# Reading a nanobody interface with a BrnT toxin

The target is a BrnT family toxin from Hyphomicrobiales: MTVVSGFLWDQGNWPECGKHSLSQTEIESLFEIGPSIYPDPSEHEERLRAIGKTDSGRYAFVVFVLREVDGALWIRPISARFMHAKEIRHYEQG

The starting binder is a nanobody of 114 residues: QVQLVESGGGLVQAGGSLRLSCAASGSGSIPLLMGWYRQAPGKQRELVAAISYTGKTEYADSVKGRFTLSRDNAKNTVYLQMNSLKPEDTAVYYCNVYYGNQYWGQGTQVTVSS

Computed backbone of the complex, before any changes:
């Protein structure tokens, strides 16, 4: 299977995506560790949300899209933040 | 908690058809990519076909026109329709799903006799 080729960072999403104190590397680590992925209920129907731990061991919530560039798929993060304790408890219960 | 359930392999004569399926399950999580790799004895595992969440497909050149991959997002299941099978298609076929990391199925044997 073709792995997603990587992450897209451009002036449209960075540094805005990192405004809640997540670096590009930490956002990327959430995906590499293995997130849970769901449709994002925003008005943008193609958006997805990823939930999981980053390499610092903290839970994060990342909204993203998939972009095709030259026949390859890329993850383009839109927003990212660490999860509040109540959110983490809810997520862990199922 | 991703679990993969594969089915559909077996023995078939050249020119025949098989249909593989693989269902991914978990806490409602959605694979970004689903697909199939294959590995013949003494060879490295190679991509056969992959399909994205949006329905975009990629096929190995050796299977284009003969194999068709489709995806049911409601069931998180991928199907590989394999037509006009050749002895060269003989391999263990592995389901692969991608969430940011990869998960692999146990593999299913496909054997194409001449």
């Amino acid at each position: 299977m073709t792995v997603v080729s990587g992450f897209l960072w451009d002036q449209g999403n960075w540094p805005e995506c990192g405004k809640h104190s997540l670096s590009q590397t930490e956002i990327e680590s959430l995906f590499e560790i293995g997130p849970s992925i769901y449709p994002d209920p925003s008005e943008h129907e193609e958006r997805l949300r990823a939930i999981g731990k980053t390499d610092s061991g903290r839970y994060a919530f990342v909204v993203f899209v998939l972009r095709e560039v030259d026949g390859a798929l890329w993850i383009r993060p839109i927003s990212a933040r660490f999860m509040h304790a109540k959110e983490i408890r809810h997520y862990e219960q199922g | 908690q991703v679990q993969l359930v594969e089915s559909g392999g077996g023995l078939v004569q050249a020119g025949g058809s098989l249909r593989l399926s693989c269902a991914a399950s978990g806490s409602g999580s959605i694979p970004l990519l689903m697909g199939w790799y294959r590995q013949a004895p003494g060879k490295q595992r190679e991509l056969v076909a992959a399909i994205s969440y949006t329905g975009k497909t990629e096929y190995a050149d050796s299977v284009k026109g003969r194999f068709t991959l489709s995806r049911d997002n409601a069931k998180n299941t991928v199907y590989l329709q394999m037509n006009s099978l050749k002895p060269e298609d003989t391999a263990v076929y592995y389901c692969n799903v991608y969430y940011g990391n990869q998960y692999w199925g146990q593999g299913t044997q496909v054997t194409v006799s001449s």

The site combines the target's N-terminal tail, Met1 to Val4, with a stretch from Phe31 to Pro39 that runs out of a helix, through a loop and into a strand. Nearby strands contribute Leu48, Phe64, Leu66, Glu68, Leu73 and Ile75. The nanobody meets this largely hydrophobic surface with its three binding loops, CDR1 to CDR3, and some framework residues. Numbering is sequential along each chain, with no antibody scheme applied.

Every structure and binding effect here is a computational prediction, with no experimental measurement behind it. Each mutant is made from the running best and compared with it.

## CDR1 along the target's strand

The first mutant is G28Y. The binder's Gly28 only grazes the target's Ile37 and Tyr38. The substitution is predicted to destabilize the complex, and the tyrosine has no reliable placement. Glycine permits backbone shapes that other residues resist, so the loop may need that freedom or may lack room for a ring.

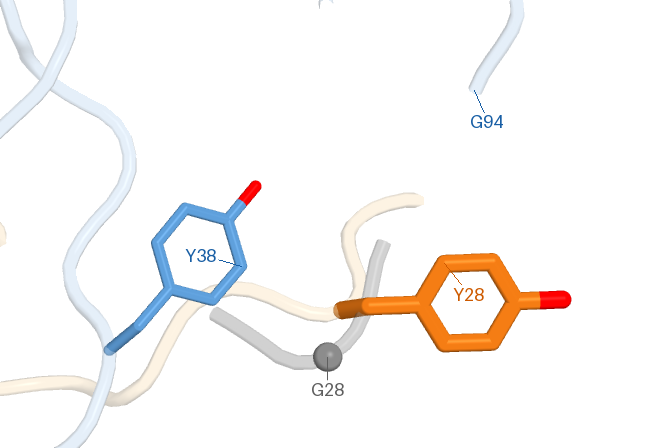
G28Y near the target's Tyr38 and Gly94, with the old side chain in gray, the new one in orange and target residues in blue, as in all the close-ups. The close-ups each come from a single predicted structure, whose polar contacts are dashed; the text goes by what most predictions agree on, which may be fewer bonds.

Next door, S29M replaces a serine that rests against the target's Ser36 and hydrogen-bonds to the backbone of Ile37. Predicted affinity is lower. The pose is too uncertain to read, but methionine has no hydroxyl and probably cannot hold the strand as serine does.

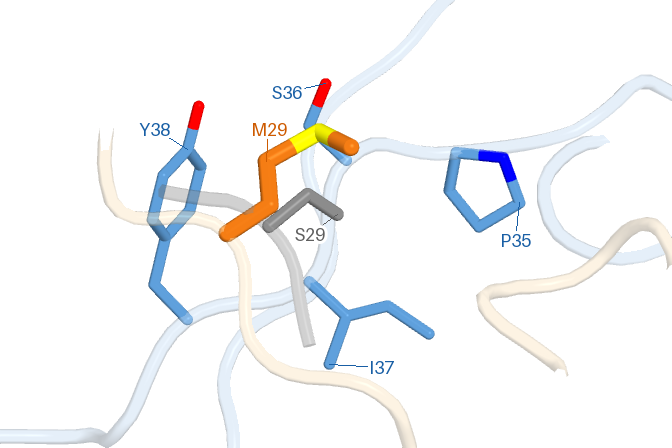
S29M beside the target's Pro35, Ser36, Ile37 and Tyr38.

The binder's Ser27 makes a hydrogen bond through its backbone to the target's Tyr38. With S27L, the design comes out far behind in the prediction, and no trustworthy binding mode emerges. Leucine could in principle make the same backbone bond, so its bulk or its effect on loop shape is the likelier problem.

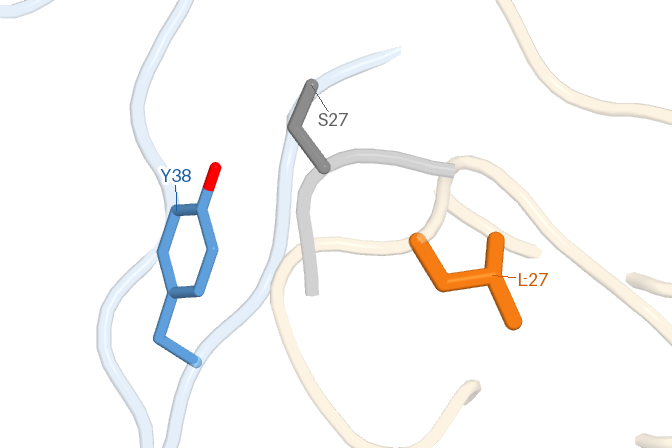
S27L, laid onto the earlier design's pose, next to the target's Tyr38.

I30Q alters a residue that pairs backbone to backbone with the target's Ile37 while its side chain lies against Ile37, Tyr38 and Pro39. The result is a large predicted loss. Glutamine's contacts cannot be assigned with confidence, though a polar amide is plausibly a poor match for this nonpolar patch.

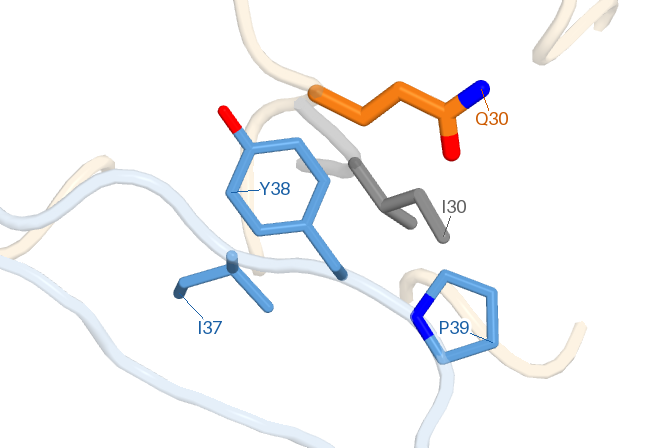
I30Q with the target's Ile37, Tyr38 and Pro39.

S27I returns to the serine whose backbone bonds to the target's Tyr38. The modelled interface deteriorates sharply, again without a dependable pose. Isoleucine and leucine branch at different points yet fare alike, which suggests that a bulky hydrophobe of either shape is unwelcome here.

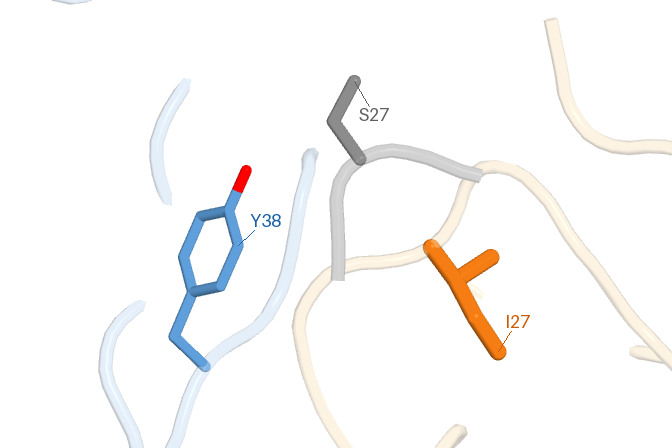
S27I, overlaid on the earlier design's pose, beside the target's Tyr38.

## Around the target's N-terminal tail

In CDR3, Y98F removes the hydroxyl from a tyrosine that leans on the target's Val3 and Val4. This mutant comes out behind in the prediction, and its docking is uncertain. The original contacts do not explain why, since the hydroxyl has no evident hydrogen-bond partner on the target.

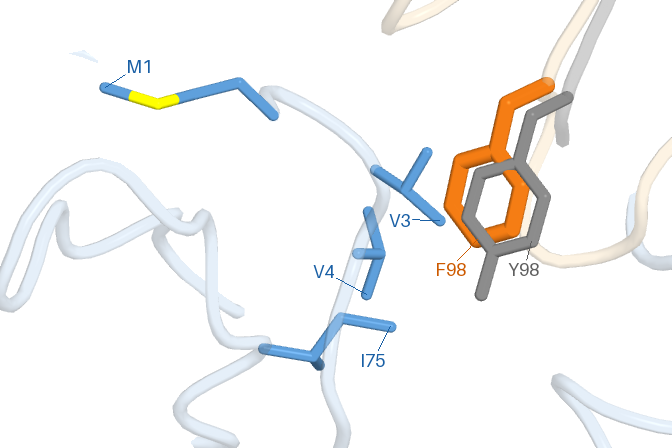
Y98F among the target's Met1, Val3, Val4 and Ile75.

L33V shortens a CDR1 side chain that also presses on the target's Val3 and Val4. Predicted affinity is much higher, and this mutant becomes the running best. Val33 only brushes the target's Met1, Thr2, Val4 and Leu73, but the binder's Leu32 now reaches the target's Ile75. The smaller side chain may let the two surfaces settle together, so that a neighbor makes the extra contact.

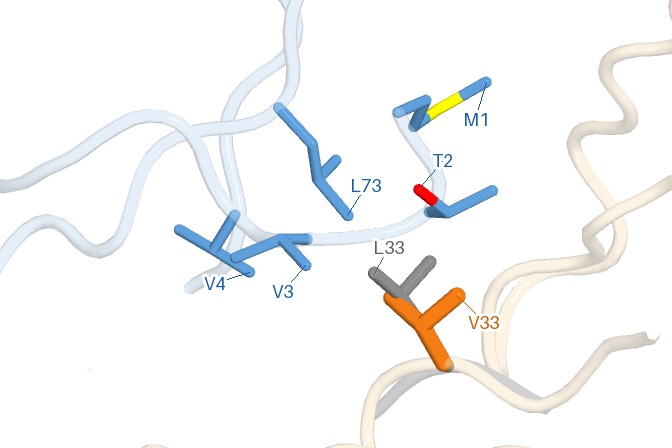
L33V with the target's Met1, Thr2, Val3, Val4 and Leu73.

## CDR2 and the base of CDR3

With Val33 in place, Y53F takes the hydroxyl off a CDR2 tyrosine that sits against the target's Leu48. It is predicted to destabilize the complex severely, and the model offers no firm pose. Phenylalanine keeps the ring, so the hydroxyl appears to matter, although the contact with Leu48 does not reveal how.

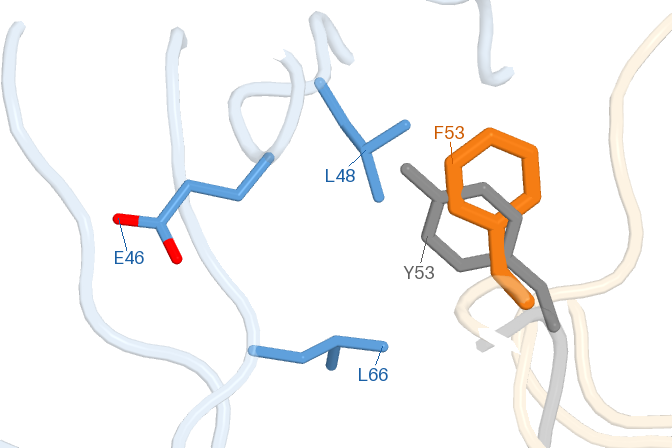
Y53F near the target's Glu46, Leu48 and Leu66.

Q102D changes a CDR3 glutamine that has no lasting contact with the target. The modelled interface improves, and Asp102 joins Val33 in the running best. The aspartate hydrogen-bonds to the backbone of the target's Met1, while the binder's Lys56 gains a bond to the backbone of Gly71. A carboxylate suits the start of a chain, where the free amino group can be positively charged, and it may help tether the tail.

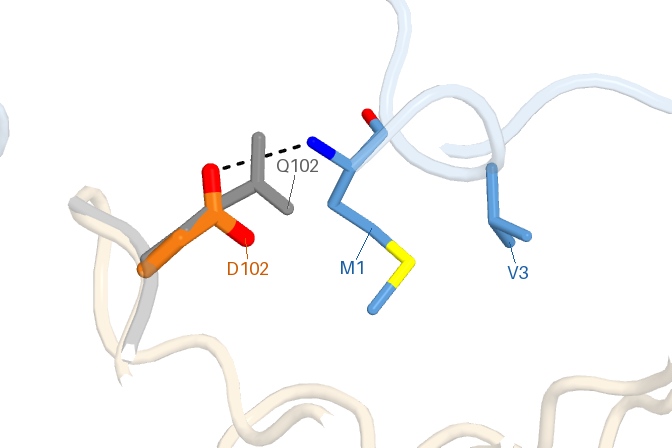
Q102D beside the target's Met1 and Val3.

K56Y targets that CDR2 lysine, which formed a salt bridge with the target's Glu68 in the starting design. By now it lies along Glu68, Gly71 and Leu73 and bonds to the Gly71 backbone. The substitution brings a predicted gain and is carried forward.

Tyr56 keeps the bond to Gly71 and the contacts with Glu68 and Leu73, and the binder's framework Tyr37 adds a hydrogen bond to the target's Thr2. Tyrosine probably fits because it offers a broad, rigid surface while still being able to donate a hydrogen bond. A positive charge does not seem necessary here.

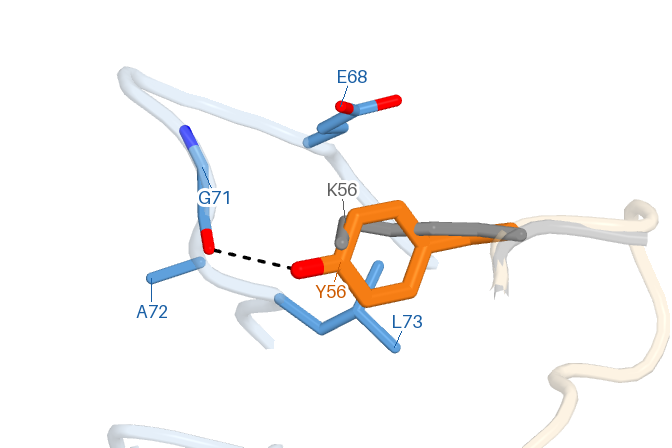
K56Y with the target's Glu68, Gly71, Ala72 and Leu73.

The running best now carries L33V, Q102D and K56Y. On this background, Y53R swaps the ring against the target's Leu48 for a long, charged side chain. Predicted affinity is far lower. Arg53 merely skims Pro39 and Leu48, and the binder's Leu32, Tyr99 and Asn101 lose their respective holds on Ile75, Ile37 and Phe31. Taken with Y53F, this suggests that the position needs both the ring and its hydroxyl.

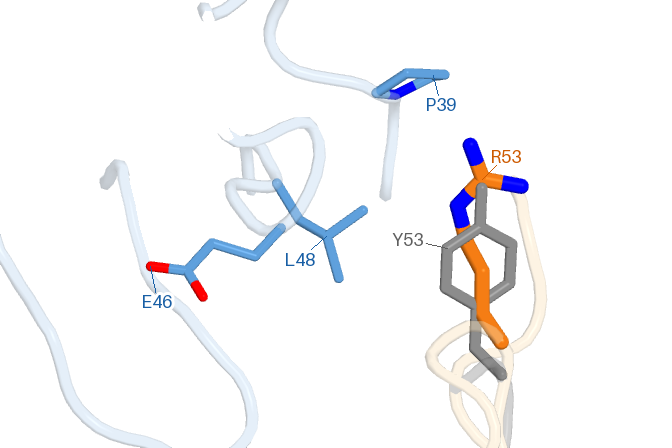
Y53R near the target's Pro39, Glu46 and Leu48.

## CDR3 and CDR1 on the stretch from Phe31 to Pro39

The binder's Tyr99 covers the target's Ile37, and Y99K puts a lysine in its place. The mutant falls far behind in the prediction. Lys99 makes only glancing contact with Phe31, Pro35 and Ile37. The binder's Tyr56 and Tyr98 find new partners in Val3 and Ile75, but Leu32 leaves Ile75, and Val33 and Tyr37 lose contacts with the tail. A thin, charged chain is probably poor cover for an isoleucine.

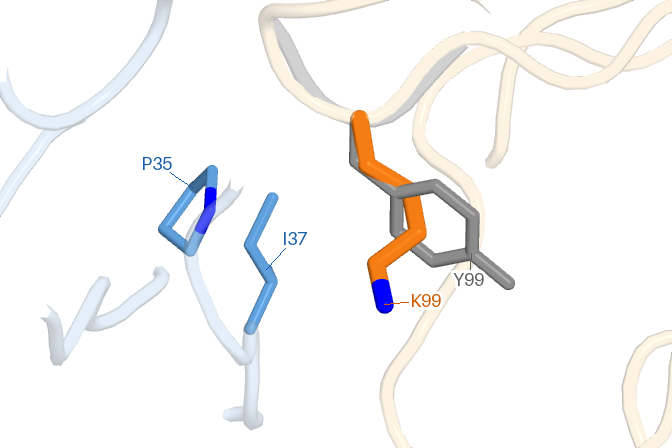
Y99K beside the target's Pro35 and Ile37.

I30A trims the CDR1 isoleucine that spans the target's Ile37, Tyr38 and Pro39 and shares a backbone bond with Ile37. A large predicted loss follows. Alanine keeps the backbone bond but gives up the side-chain packing, and farther away the binder's Val33 and Asn96 come off the target's Met1. Backbone pairing alone seems insufficient to keep the nanobody seated.

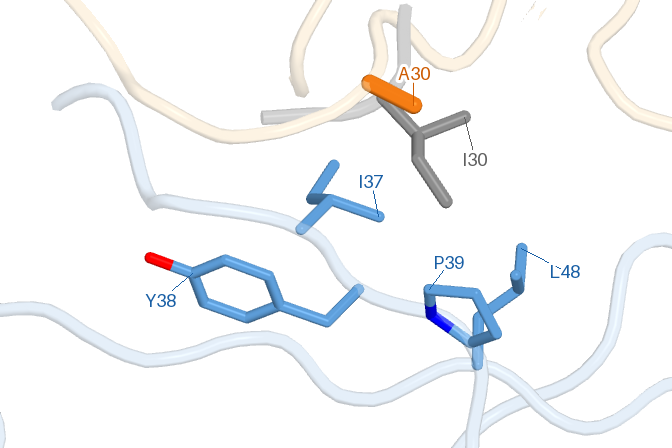
I30A with the target's Ile37, Tyr38, Pro39 and Leu48.

G100V adds a branched side chain where a CDR3 glycine lightly meets the target's Phe31 and Glu32. The modelled interface deteriorates badly. Valine does gain contact with Pro35, but the binder's Leu32 loses Ile75, Val33 loses Met1, and Tyr37 trades the backbone of Thr2 for that of Met1. The loop may depend on glycine to turn properly, making the new contact a costly one.

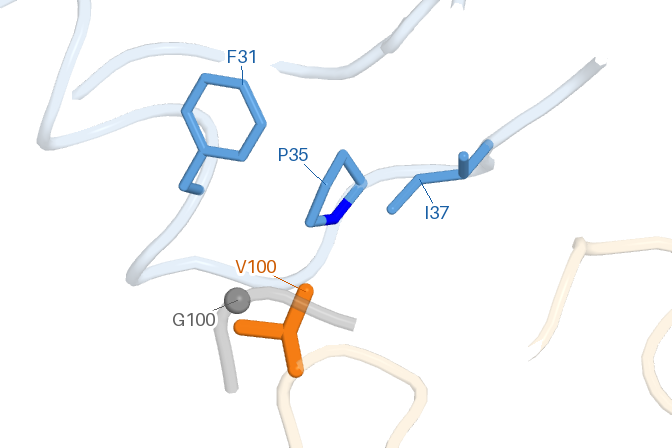
G100V near the target's Phe31, Pro35 and Ile37.

The binder's Asn101 bonds backbone to backbone with the target's Phe31 and nestles against Glu32 and Gly34. N101I is predicted to destabilize the complex. Isoleucine still touches Glu32 and Gly34, but the bond to Phe31 disappears, as do several contacts elsewhere, including the one between the binder's Tyr99 and the target's Ile37. Branching close to the backbone may disfavor the turn that asparagine allows.

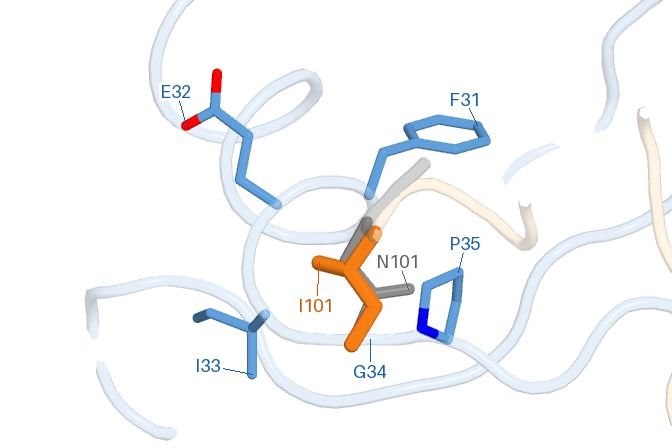
N101I along the target's Phe31, Glu32, Ile33, Gly34 and Pro35.

I30Q comes up again, now on the background with three substitutions, where Ile30 still lies across the target's Ile37, Tyr38 and Pro39. Predicted affinity is again much lower. This time the contacts can be read: glutamine retains only the backbone bond to Ile37, and the binder's grip on the tail rearranges. Alanine is smaller and glutamine is polar, yet both lose the same packing, which points to a need for a sizeable hydrophobic side chain.

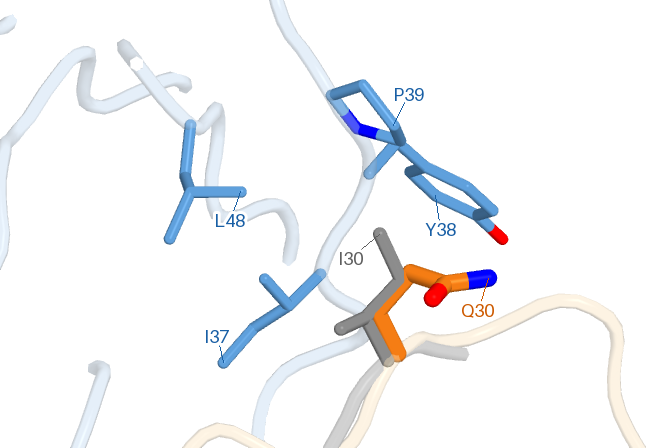
I30Q with the target's Ile37, Tyr38, Pro39 and Leu48.

S27R changes a serine that, in the running best, has only a faint contact with the target's Tyr38. It comes out behind in the prediction. Arginine reaches toward Ser36, Tyr38 and Tyr91 without engaging them firmly, while the binder's Leu32, Tyr37 and Asn96 each lose a contact. Since leucine and isoleucine also brought predicted losses, a small residue may be what best preserves this end of CDR1.

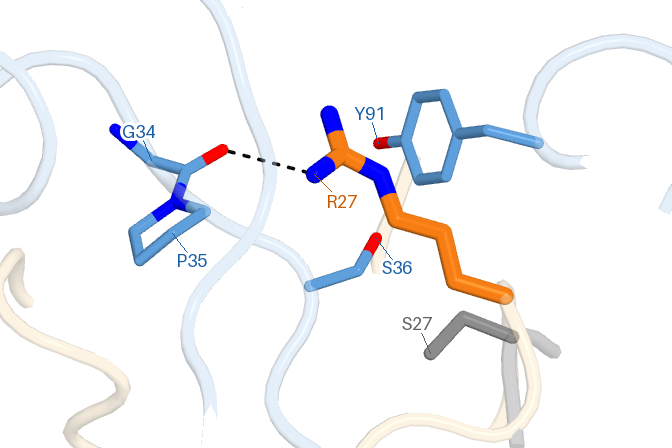
S27R near the target's Gly34, Pro35, Ser36 and Tyr91.

N101T puts a smaller polar residue in place of the asparagine that bonds to the target's Phe31 and touches Glu32 and Gly34. The outcome is a predicted loss. Threonine sits loosely beside these residues, without the backbone bond. Like isoleucine, it branches at its first side-chain carbon, supporting the idea that backbone geometry matters here and polarity alone is not enough.

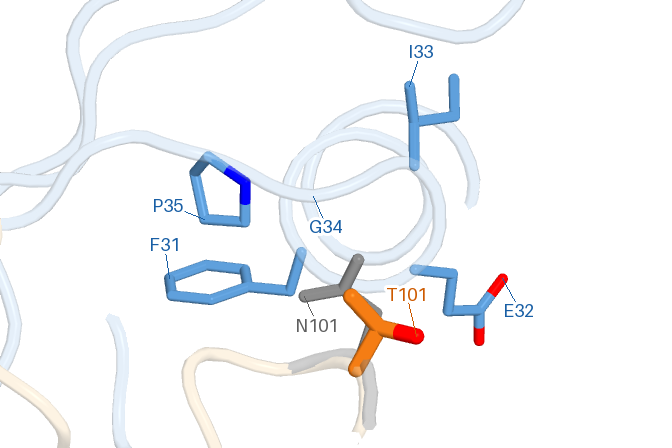
N101T along the target's Phe31, Glu32, Ile33, Gly34 and Pro35.

Y99H exchanges the tyrosine over the target's Ile37 for a smaller, more polar ring. The modelled interface deteriorates greatly. His99 makes only marginal contact with Pro35 and Ile37. The binder's Leu47 picks up the target's Val3, but Glu58 loses it, and Leu32 parts from Ile75. As with lysine, the likely shortcoming is too little nonpolar surface against Ile37.

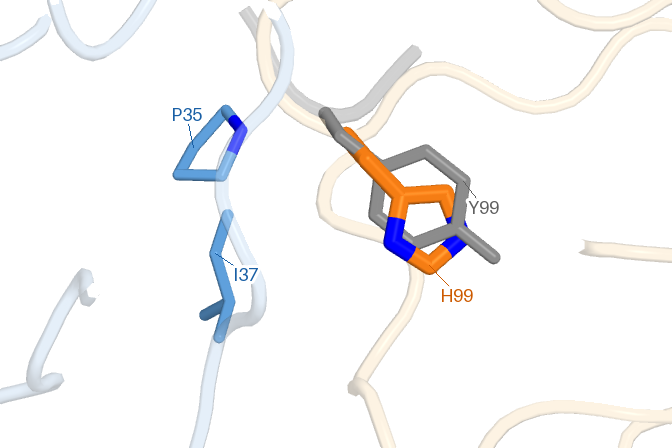
Y99H beside the target's Pro35 and Ile37.

## The whole interface

The overall best design carries L33V, K56Y and Q102D. It comes out far ahead of the starting nanobody in the prediction, and its interface is modelled with confidence.

Its sequence is: QVQLVESGGGLVQAGGSLRLSCAASGSGSIPLVMGWYRQAPGKQRELVAAISYTGYTEYADSVKGRFTLSRDNAKNTVYLQMNSLKPEDTAVYYCNVYYGNDYWGQGTQVTVSS

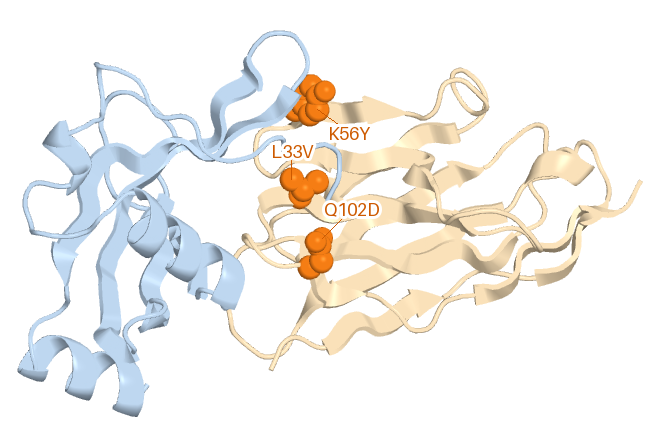
The final complex, with the target in pale blue, the binder in pale orange and the side chains that differ from the start as orange spheres.

Along the target's strand, the predictions favor hydrophobic packing backed by hydrogen bonds. The binder's Ser29 and Ile30 bond to the backbone of the target's Ile37, while Ile30, Leu32 and Tyr99 surround its side chain. Position 30 does best with isoleucine's nonpolar bulk and position 99 with a large aromatic ring. Leu32, never varied, also reaches the target's Phe64, Leu66 and Ile75.

At the target's tail, the predictions favor a compact valine at binder position 33, tyrosine at 98 and an aspartate at 102 to bond with Met1, with framework Tyr37 holding Thr2. In CDR2 they favor tyrosine at 53, against the target's Leu48, and at 56, between Leu73 and the Gly71 backbone.

The changes to avoid, by these predictions, are added bulk at binder positions 27 to 29 and 100, branched replacements for Asn101, removal of the hydroxyl from Tyr53 or Tyr98, and small, polar or charged substitutes for the side chains that cover the target's Ile37 and Leu48.